# Shaping a minibinder against a bacterial zinc-binding protein

Our target is a zinc-binding protein from Bacillota, or possibly one domain of it: MSNCDCGCSSAPVLFFSCSGGSNVGQIANDVCRQLTMDGQGKLFCLAGVGGKIGSFVEKAKDGSKVIVIDGCNLHCARKILENADIPINTHIVLTDLGVAKNNNLINEQTVIHENKVKILQIIMENNK

We start from this 92-residue minibinder: SSLSLEEELDERLMQVILNDLKRLSQQAGDQEQAASIQAILENGDYDLEELEAKKQEFKDKYGDDEEFRAYIEVLERDLRQLRERIRRRRSQ

Computed backbone of the complex, before any changes:
């Protein structure tokens, strides 16, 4: 793949993940961290948005594609962004993808990887 | 974009897999392998054959290690699916 195309003008991708005390909350965070390290976007501070820190809120509104990943149907991350009036491009809920919720906070790498691939697929499909 | 959605997804998945192999190489303490993969990522001009070669190099060295075995199997599944999608597109 060549980098000679200056079409790097695509909107930045920001990830916001659940920070909950369950496996699904931690999987959401794990996936966002890996996708960031994989060059697929940037994990951003949900707590900064929840605290209404102006620079975080402004950056999230500045034409970025906002991807929100919640662990379960409480939609904590989504509600935080909605409370700050940040438009959401893609919202993913891990339990809706069939991930069973439990209290294990340290997840196996294979589980993280499988969810990373599913999430990337969903993100790309929603960008059509 | 001249690429279809499926082609763009395949390209991103290849990048994800290369980064996975780099991280696994780092975890194994194999800095030479990790550097080799990093160079491929920086070059940006890679294809499925190159990915499969790098996966096979890692498997040849570390495939019997329980720490890595399950993850290698997951990557192999992803590569098979990717190969099948690419093959189908070429035959259309």
């Amino acid at each position: 793949m060549s980098n000679c195309d200056c079409g790097c003008s695509s909107a930045p991708v920001l990830f916001f993940s659940c920070s909950g005390g369950s496996n699904v909350g931690q999987i959401a965070n794990d996936v966002c961290r890996q996708l960031t390290m994989d060059g697929q976007g940037k994990l951003f501070c949900l707590a900064g948005v929840g605290g209404k820190i102006g620079s975080f809120v402004e950056k999230a509104k500045d034409g970025s594609k906002v991807i929100v990943i919640d662990g379960c149907n409480l939609h904590c991350a989504r509600k935080i962004l909605e409370n700050a009036d940040i438009p959401i491009n893609t919202h993913i809920v891990l339990t809706d993808l069939g991930v069973a919720k439990n209290n294990n906070l340290i997840n196996e790498q294979t589980v993280i990887h499988e969810n990373k691939v599913k999430i990337l697929q969903i993100i790309m499909e929603n960008n059509k | 974009s001249s690429l279809s959605l499926e082609e763009e997804l395949d390209e991103r998945l290849m990048q994800v897999i290369l980064n996975d192999l780099k991280r696994l190489s780092q975890q194994a303490g194999d800095q030479e392998q990790a550097a080799s993969i990093q160079a491929i990522l920086e070059n940006g001009d890679y294809d499925l054959e190159e990915l499969e070669a790098k996966k096979q190099e890692f498997k040849d060295k570390y495939g019997d290690d329980e720490e890595f075995r399950a993850y290698i199997e997951v990557l192999e599944r992803d590569l098979r699916q990717l190969r099948e999608r690419i093959r189908r597109r070429r035959s259309q």

The site has two main parts. One is a target helix running from Q109 to M124, polar at first and more hydrophobic around V117, L120 and M124. Beside it lie the target's D38 and the loop residue Q40. The binder's helix 1 spans both parts, while its helix 4 meets the target's Q109, T110, H113 and E114.

Every structure and binding outcome here comes from computation, and nothing has been measured. We compare each mutant with the parent, the best design so far. Substituted residues always belong to the binder, and their partners to the target.

## Helix 4 and the target surface around H113

We begin with Y71W and V74T. Y71 rests against the target's Q109, T110 and H113 and hydrogen-bonds to H113, while V74 touches T110 and H113. The modelled interaction gets weaker. W71 keeps its neighbors but lacks the hydrogen bond, T74 loses T110, and the binder's L13 leaves the target's V117. Either substitution could be responsible.

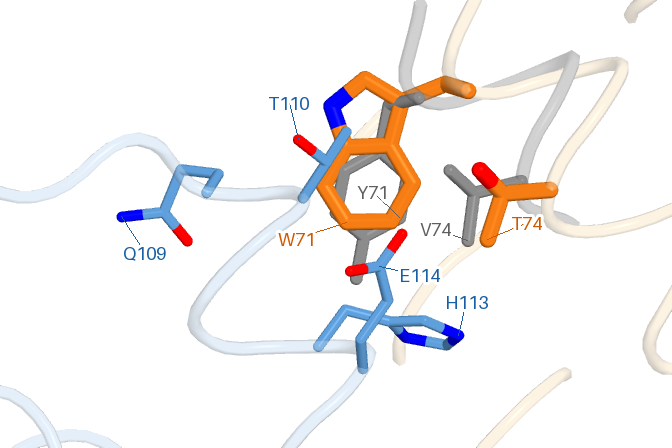
Y71W and V74T beside the target's Q109, T110, H113 and E114, with old side chains gray, new ones orange and target residues blue. The close-ups each come from a single predicted structure, whose polar contacts are dashed; the text follows the consensus of the predictions, so the two can differ.

Now take Y71W with L5S and L9F. Y71 sits as before, L5 lies against the target's M124 and E125, and L9 against L120 and Q121. This mutant is predicted to bind more weakly. S5 only grazes M124, F9 adds M124 to its partners, and W71 again makes no hydrogen bond. Both mutants share the bulky tryptophan, which makes it a suspect, though it is never tested alone.

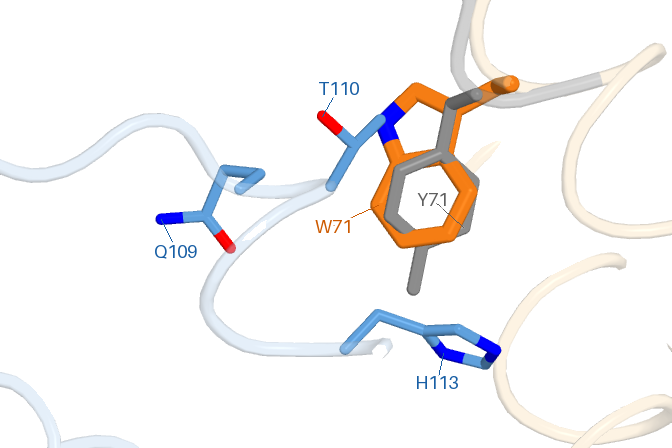
Y71W with the target's Q109, T110 and H113.

Next comes V74L by itself, replacing the valine that touches T110 and H113. The modelled interaction gets stronger, and this becomes our parent. Leucine keeps both partners and also reaches E114. Its extra carbon probably lets it cover more of the nonpolar portions of these polar side chains.

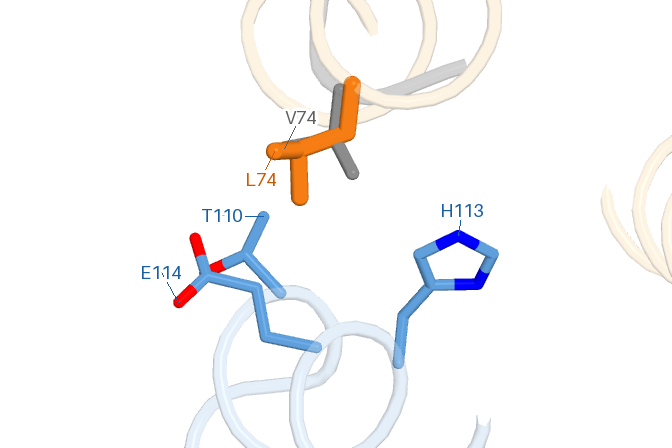
V74L with the target's T110, H113 and E114.

## Along the two contacting helices

Consider L13F, R23N and D78E. L13 touches the target's V117, R23 forms a salt bridge with D38 while sitting near the like-charged K116, and D78 hydrogen-bonds to H113. Predicted binding is far weaker, and the complex has no reliable arrangement from which to read contacts. Crowding at 13, a lost charge pair at 23 and excess length at 78 are all possible causes.

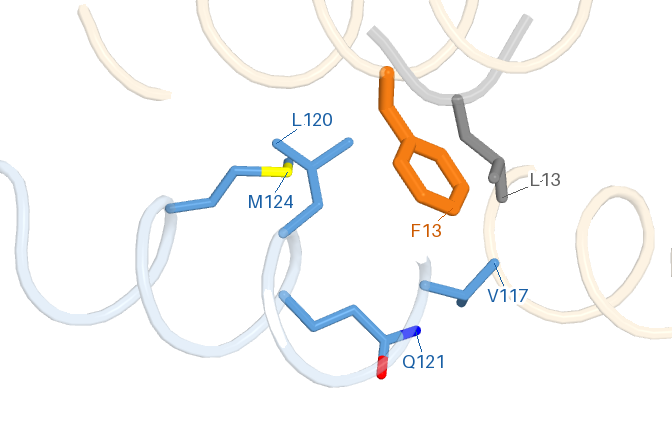
L13F with the target's V117, L120, Q121 and M124.

V16Q replaces a valine tucked against the target's D38, Q40 and K116. The modelled interaction gets much weaker, again without a dependable placement of the binder. Here a single substitution is responsible. I would infer that the space where the two parts of the site meet is too tight for a long, polar side chain.

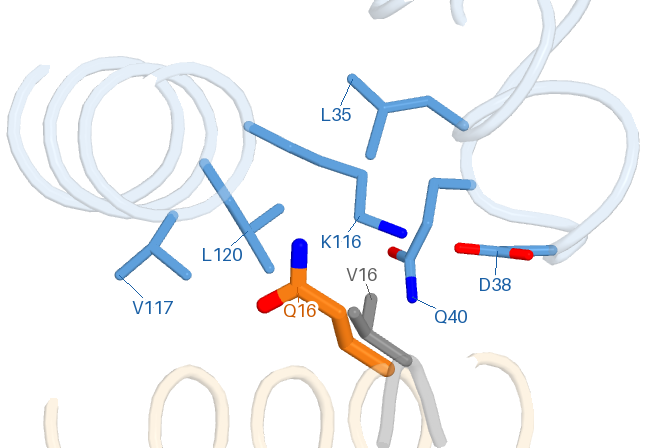
V16Q among the target's L35, D38, Q40, K116, V117 and L120.

E8D shortens an acidic residue that leans on the target's M124. Predicted binding is about the same, so we keep the parent. Aspartate still touches M124, which suggests that length matters little here.

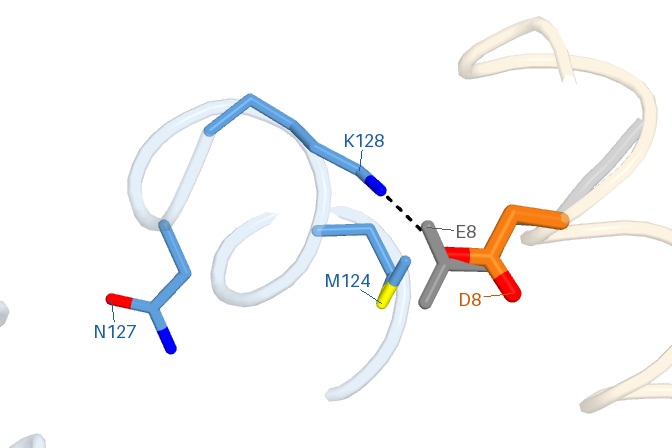
E8D near the target's M124, N127 and K128.

We turn to L5P with Y71M. In this parent, L5 touches the target's K128, and Y71 touches Q109 and H113, hydrogen-bonding to the latter. The mutant is predicted to bind more tightly, and both substitutions go forward. P5 has no lasting partner, while M71 lies across Q109, T110 and H113. Flexible methionine may fit that surface better, although we cannot separate its effect from the proline's. The gain comes despite losing the tyrosine's hydrogen bond and the contacts of binder L9 and L13 with target L120 and V117, respectively.

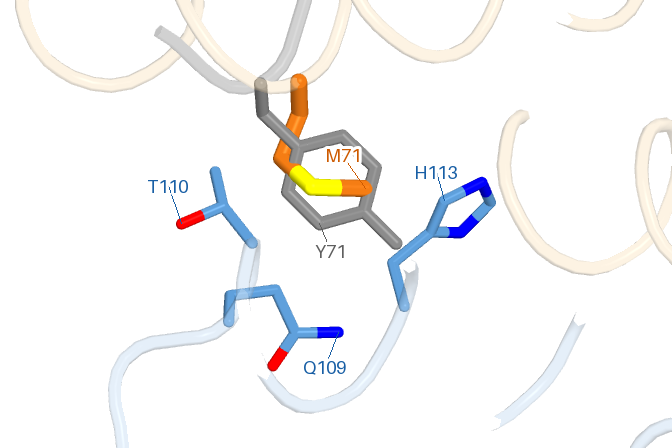
Y71M with the target's Q109, T110 and H113.

What about V16T and L74H? V16 nestles against D38, Q40 and K116, and L74 against T110, H113 and E114. The modelled interaction weakens. T16 hydrogen-bonds to D38 and K116 and touches L120, while H74 hydrogen-bonds to E114 but loses H113. Elsewhere, the binder's R12 gains a backbone hydrogen bond to Q40, but Q15 loses its bond to Q40 and R77 its salt bridge with E114. The new hydrogen bonds may not repay the cost of taking polar groups out of water.

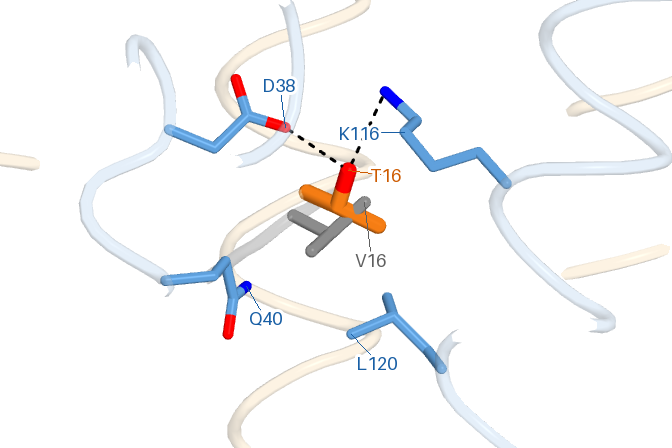
V16T with the target's D38, Q40, K116 and L120.

L75I alters a leucine that only brushes the target's H113. The prediction hardly moves, and the parent stays. Isoleucine makes the same glancing contact, so branching probably matters little this far from the target.

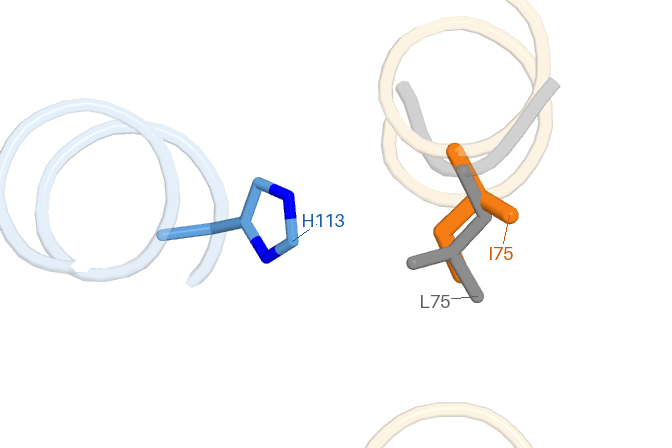
L75I near the target's H113.

## The binder beyond the interface

E42D, D60A and L82I fall in helices 2, 3 and 4. E42 just grazes the target's M1, and the other two have no persistent partner. The modelled interaction gets stronger, and all three join the parent. None of the new side chains holds on to the target, yet binder L9 regains L120 and binder L13 regains V117. A shift in how the helices settle could do that, but the contacts do not tell us which substitution matters, or why.

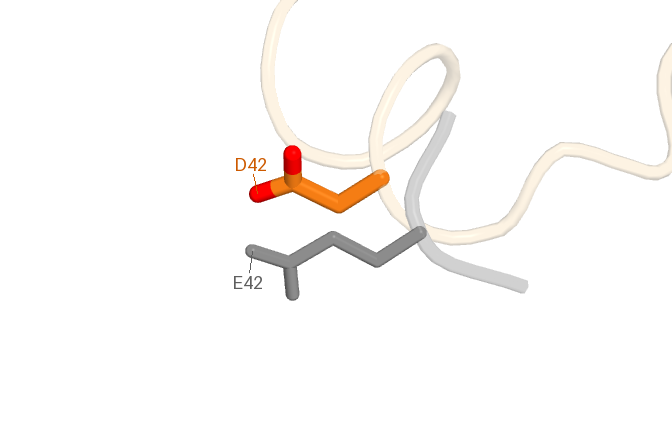
E42D, with no target residue close enough to be drawn.

## Helix 1, from the M124 patch to D38

Now we try E8K and L9A. E8 rests on the target's M124, and L9 covers L120, Q121 and M124. This pair is predicted to bind more weakly. K8 loses contact and A9 retains only M124, while L120 passes from the binder's L13 to its V16. Thinner hydrophobic cover is the likely cost, though the charge reversal may contribute.

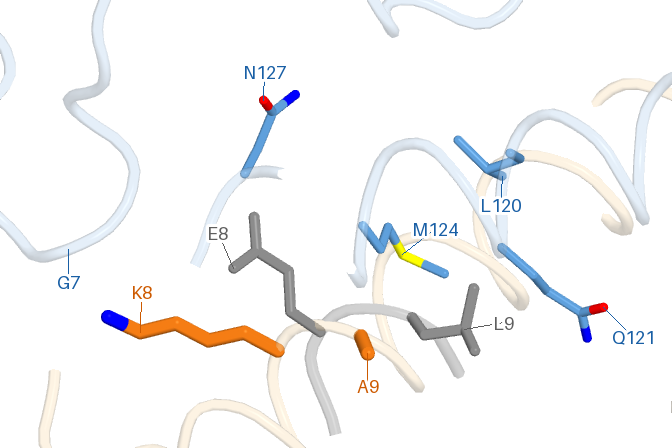
L9A and E8K near the target's G7, L120, Q121, M124 and N127.

The next mutant combines P5T, L9Q and D20N. P5 skims the target's M124, L9 covers the hydrophobic patch, and D20 hydrogen-bonds to Q109 and H113 and forms a salt bridge with K116. The modelled interaction gets far weaker. T5 has no partner, and Q9 only brushes Q121 and M124. N20 hydrogen-bonds to H113 and K116 but has no charge to offer. Binder L13 also loses L120, and Q15 its bond to Q40. Losing nonpolar contact and a charge pair together plausibly explains the drop.

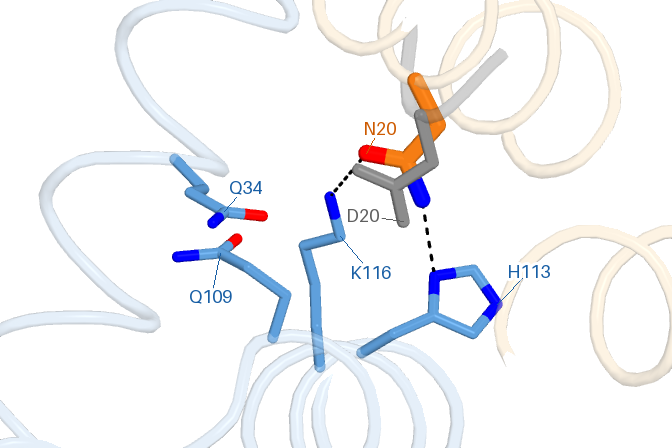
D20N with the target's Q34, Q109, H113 and K116.

Q15M, D20Y and R77L replace three polar residues. Q15 hydrogen-bonds to the target's Q40 and the backbone of D38, D20 links Q109, H113 and K116, and R77 pairs with E114. Predicted binding weakens. M15 just skims D38 and Q40, Y20 simply leans on H113, and L77 loses contact. Binder L13 and M71 shed contacts too. Nonpolar bulk seems a poor replacement for these polar links as a group.

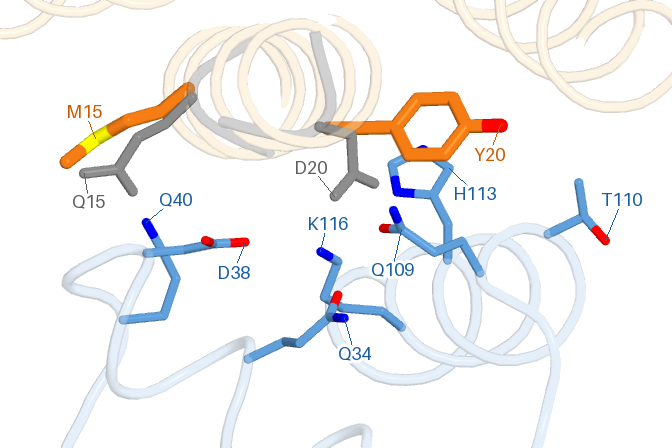
D20Y and Q15M with the target's Q34, D38, Q40, Q109, T110, H113 and K116.

With R12S and Q15K, we change an arginine that lies against the target's Q40 and hydrogen-bonds to it, along with the glutamine that bonds to D38 and Q40. The modelled interaction is essentially unchanged, and the parent stands. S12 still hydrogen-bonds to Q40, K15 brushes D38, G39 and Q40, and the binder's E8 gains a hydrogen bond to N127. That new bond may compensate, or Q15's bonds may be worth little.

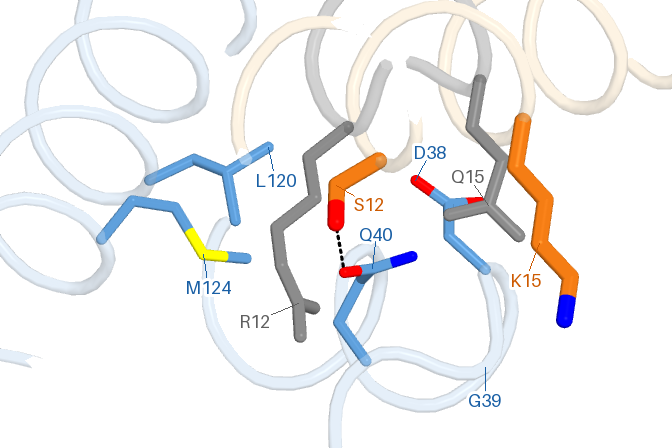
R12S and Q15K with the target's D38, G39, Q40, L120 and M124.

Then come E8V, L9S and L13D. E8 touches the target's M124, L9 covers L120, Q121 and M124, and L13 meets V117 and L120. The mutant is predicted to bind much more weakly. V8 only grazes M124, and both S9 and D13 disengage. A hydroxyl and a carboxylate have little to gain from this nonpolar surface, so the missing leucines are the likeliest cause.

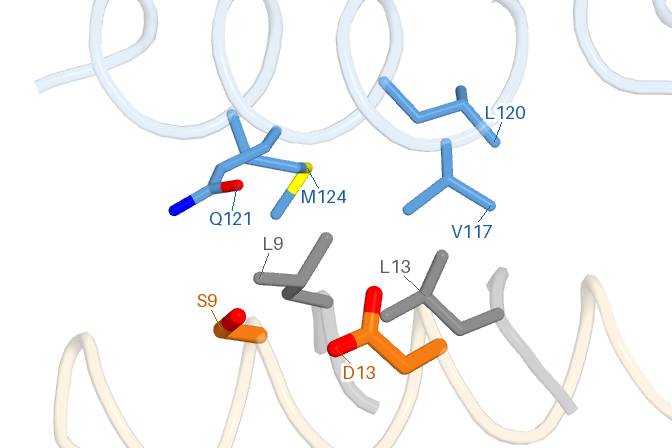
L9S and L13D with the target's V117, L120, Q121 and M124.

## The rim of the site

E8H, L74F and R77Y put rings in place of the glutamate on M124, the leucine on T110, H113 and E114, and the arginine paired with E114. We get a much weaker modelled interaction. H8 just brushes M124, F74 keeps leucine's partners, and Y77 has none. The lost salt bridge may matter, and a rigid ring at 74 may fit poorly, but we cannot divide the blame.

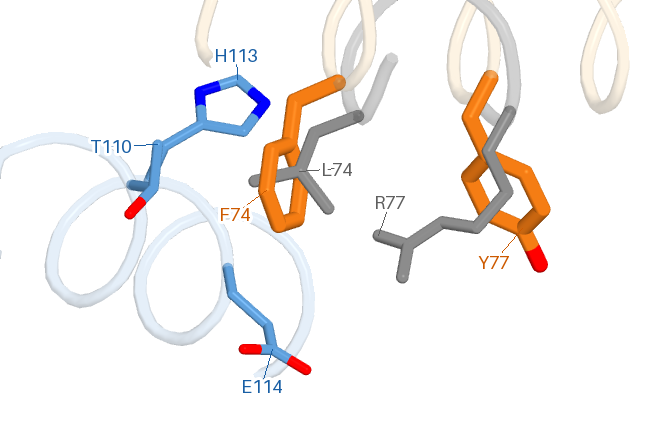
L74F and R77Y with the target's T110, H113 and E114.

E8Q and S36K change the glutamate beside the target's M124 and a helix 2 serine with no regular partner. Predicted binding holds level, and neither goes forward. Both new side chains are out of steady contact, suggesting that E8's charge and its touch on M124 are dispensable.

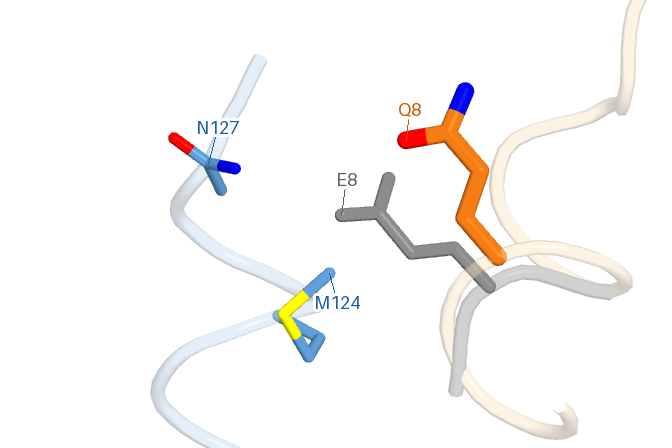
E8Q near the target's M124 and N127.

S1N and N19H alter the binder's free first residue and an asparagine resting on the target's D38. There is no clear change in the modelled interaction, so we retain the parent. N1 stays free and H19 still rests on D38, a contact that apparently tolerates either shape.

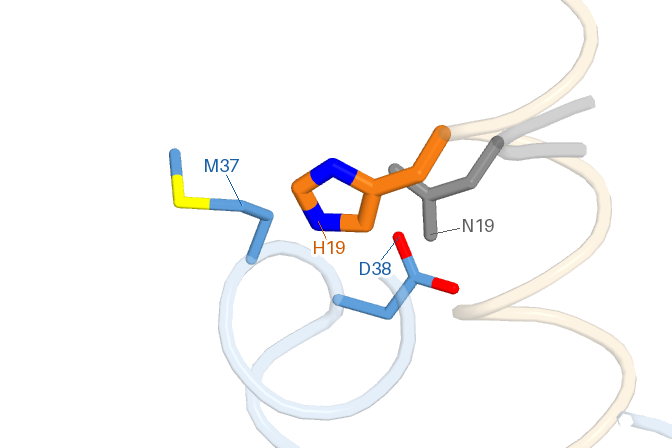
N19H with the target's M37 and D38.

R12F, on its own, replaces the arginine that hydrogen-bonds to the target's Q40. This mutant is predicted to bind far more weakly. F12 touches Q40 and M124 but makes no hydrogen bond, and binder L13 loses L120. Since serine was tolerated here alongside Q15K, the position probably needs a hydrogen-bonding group, or freedom from a rigid ring, more than it needs a positive charge.

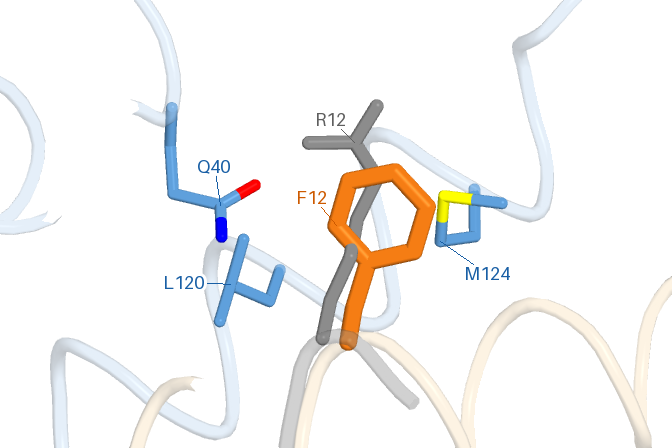
R12F with the target's Q40, L120 and M124.

## What this target wants

The best design carries L5P, E42D, D60A, Y71M, V74L and L82I. It is predicted to bind far more tightly than the start, with a confidently modelled interface.

Here is its sequence: SSLSPEEELDERLMQVILNDLKRLSQQAGDQEQAASIQAILDNGDYDLEELEAKKQEFKAKYGDDEEFRAMIELLERDLRQIRERIRRRRSQ

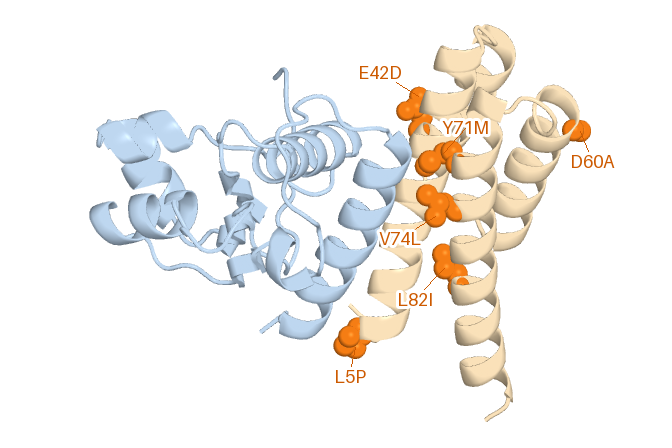
The final complex, with the target pale blue, the binder pale orange and side chains that differ from the start as orange spheres.

The predictions favor leucines at binder positions 9 and 13, over the target's V117, L120, Q121 and M124. On helix 4 they favor medium-sized nonpolar side chains, with methionine at 71 and leucine at 74 covering Q109, T110, H113 and E114. Position 16 appears to need something compact like valine, although it is not among the final model's steady contacts.

Around these, the favored design keeps a hydrogen-bonding residue at 12 for the target's Q40 and an aspartate at 20 for Q109, H113 and K116. Binder R23 pairs with D38, R77 with E114, and D78 hydrogen-bonds to H113. Positions 8, 15, 19 and 75 look more forgiving.

The clearest things to avoid are glutamine at 16 and phenylalanine at 12, each of which sharply weakens predicted binding by itself. On the less certain evidence of combined substitutions, the predictions also disfavor small or polar residues at 9 and 13, rings at 9, 13 and 74, tryptophan at 71, polar residues at 74, and giving up the salt bridges.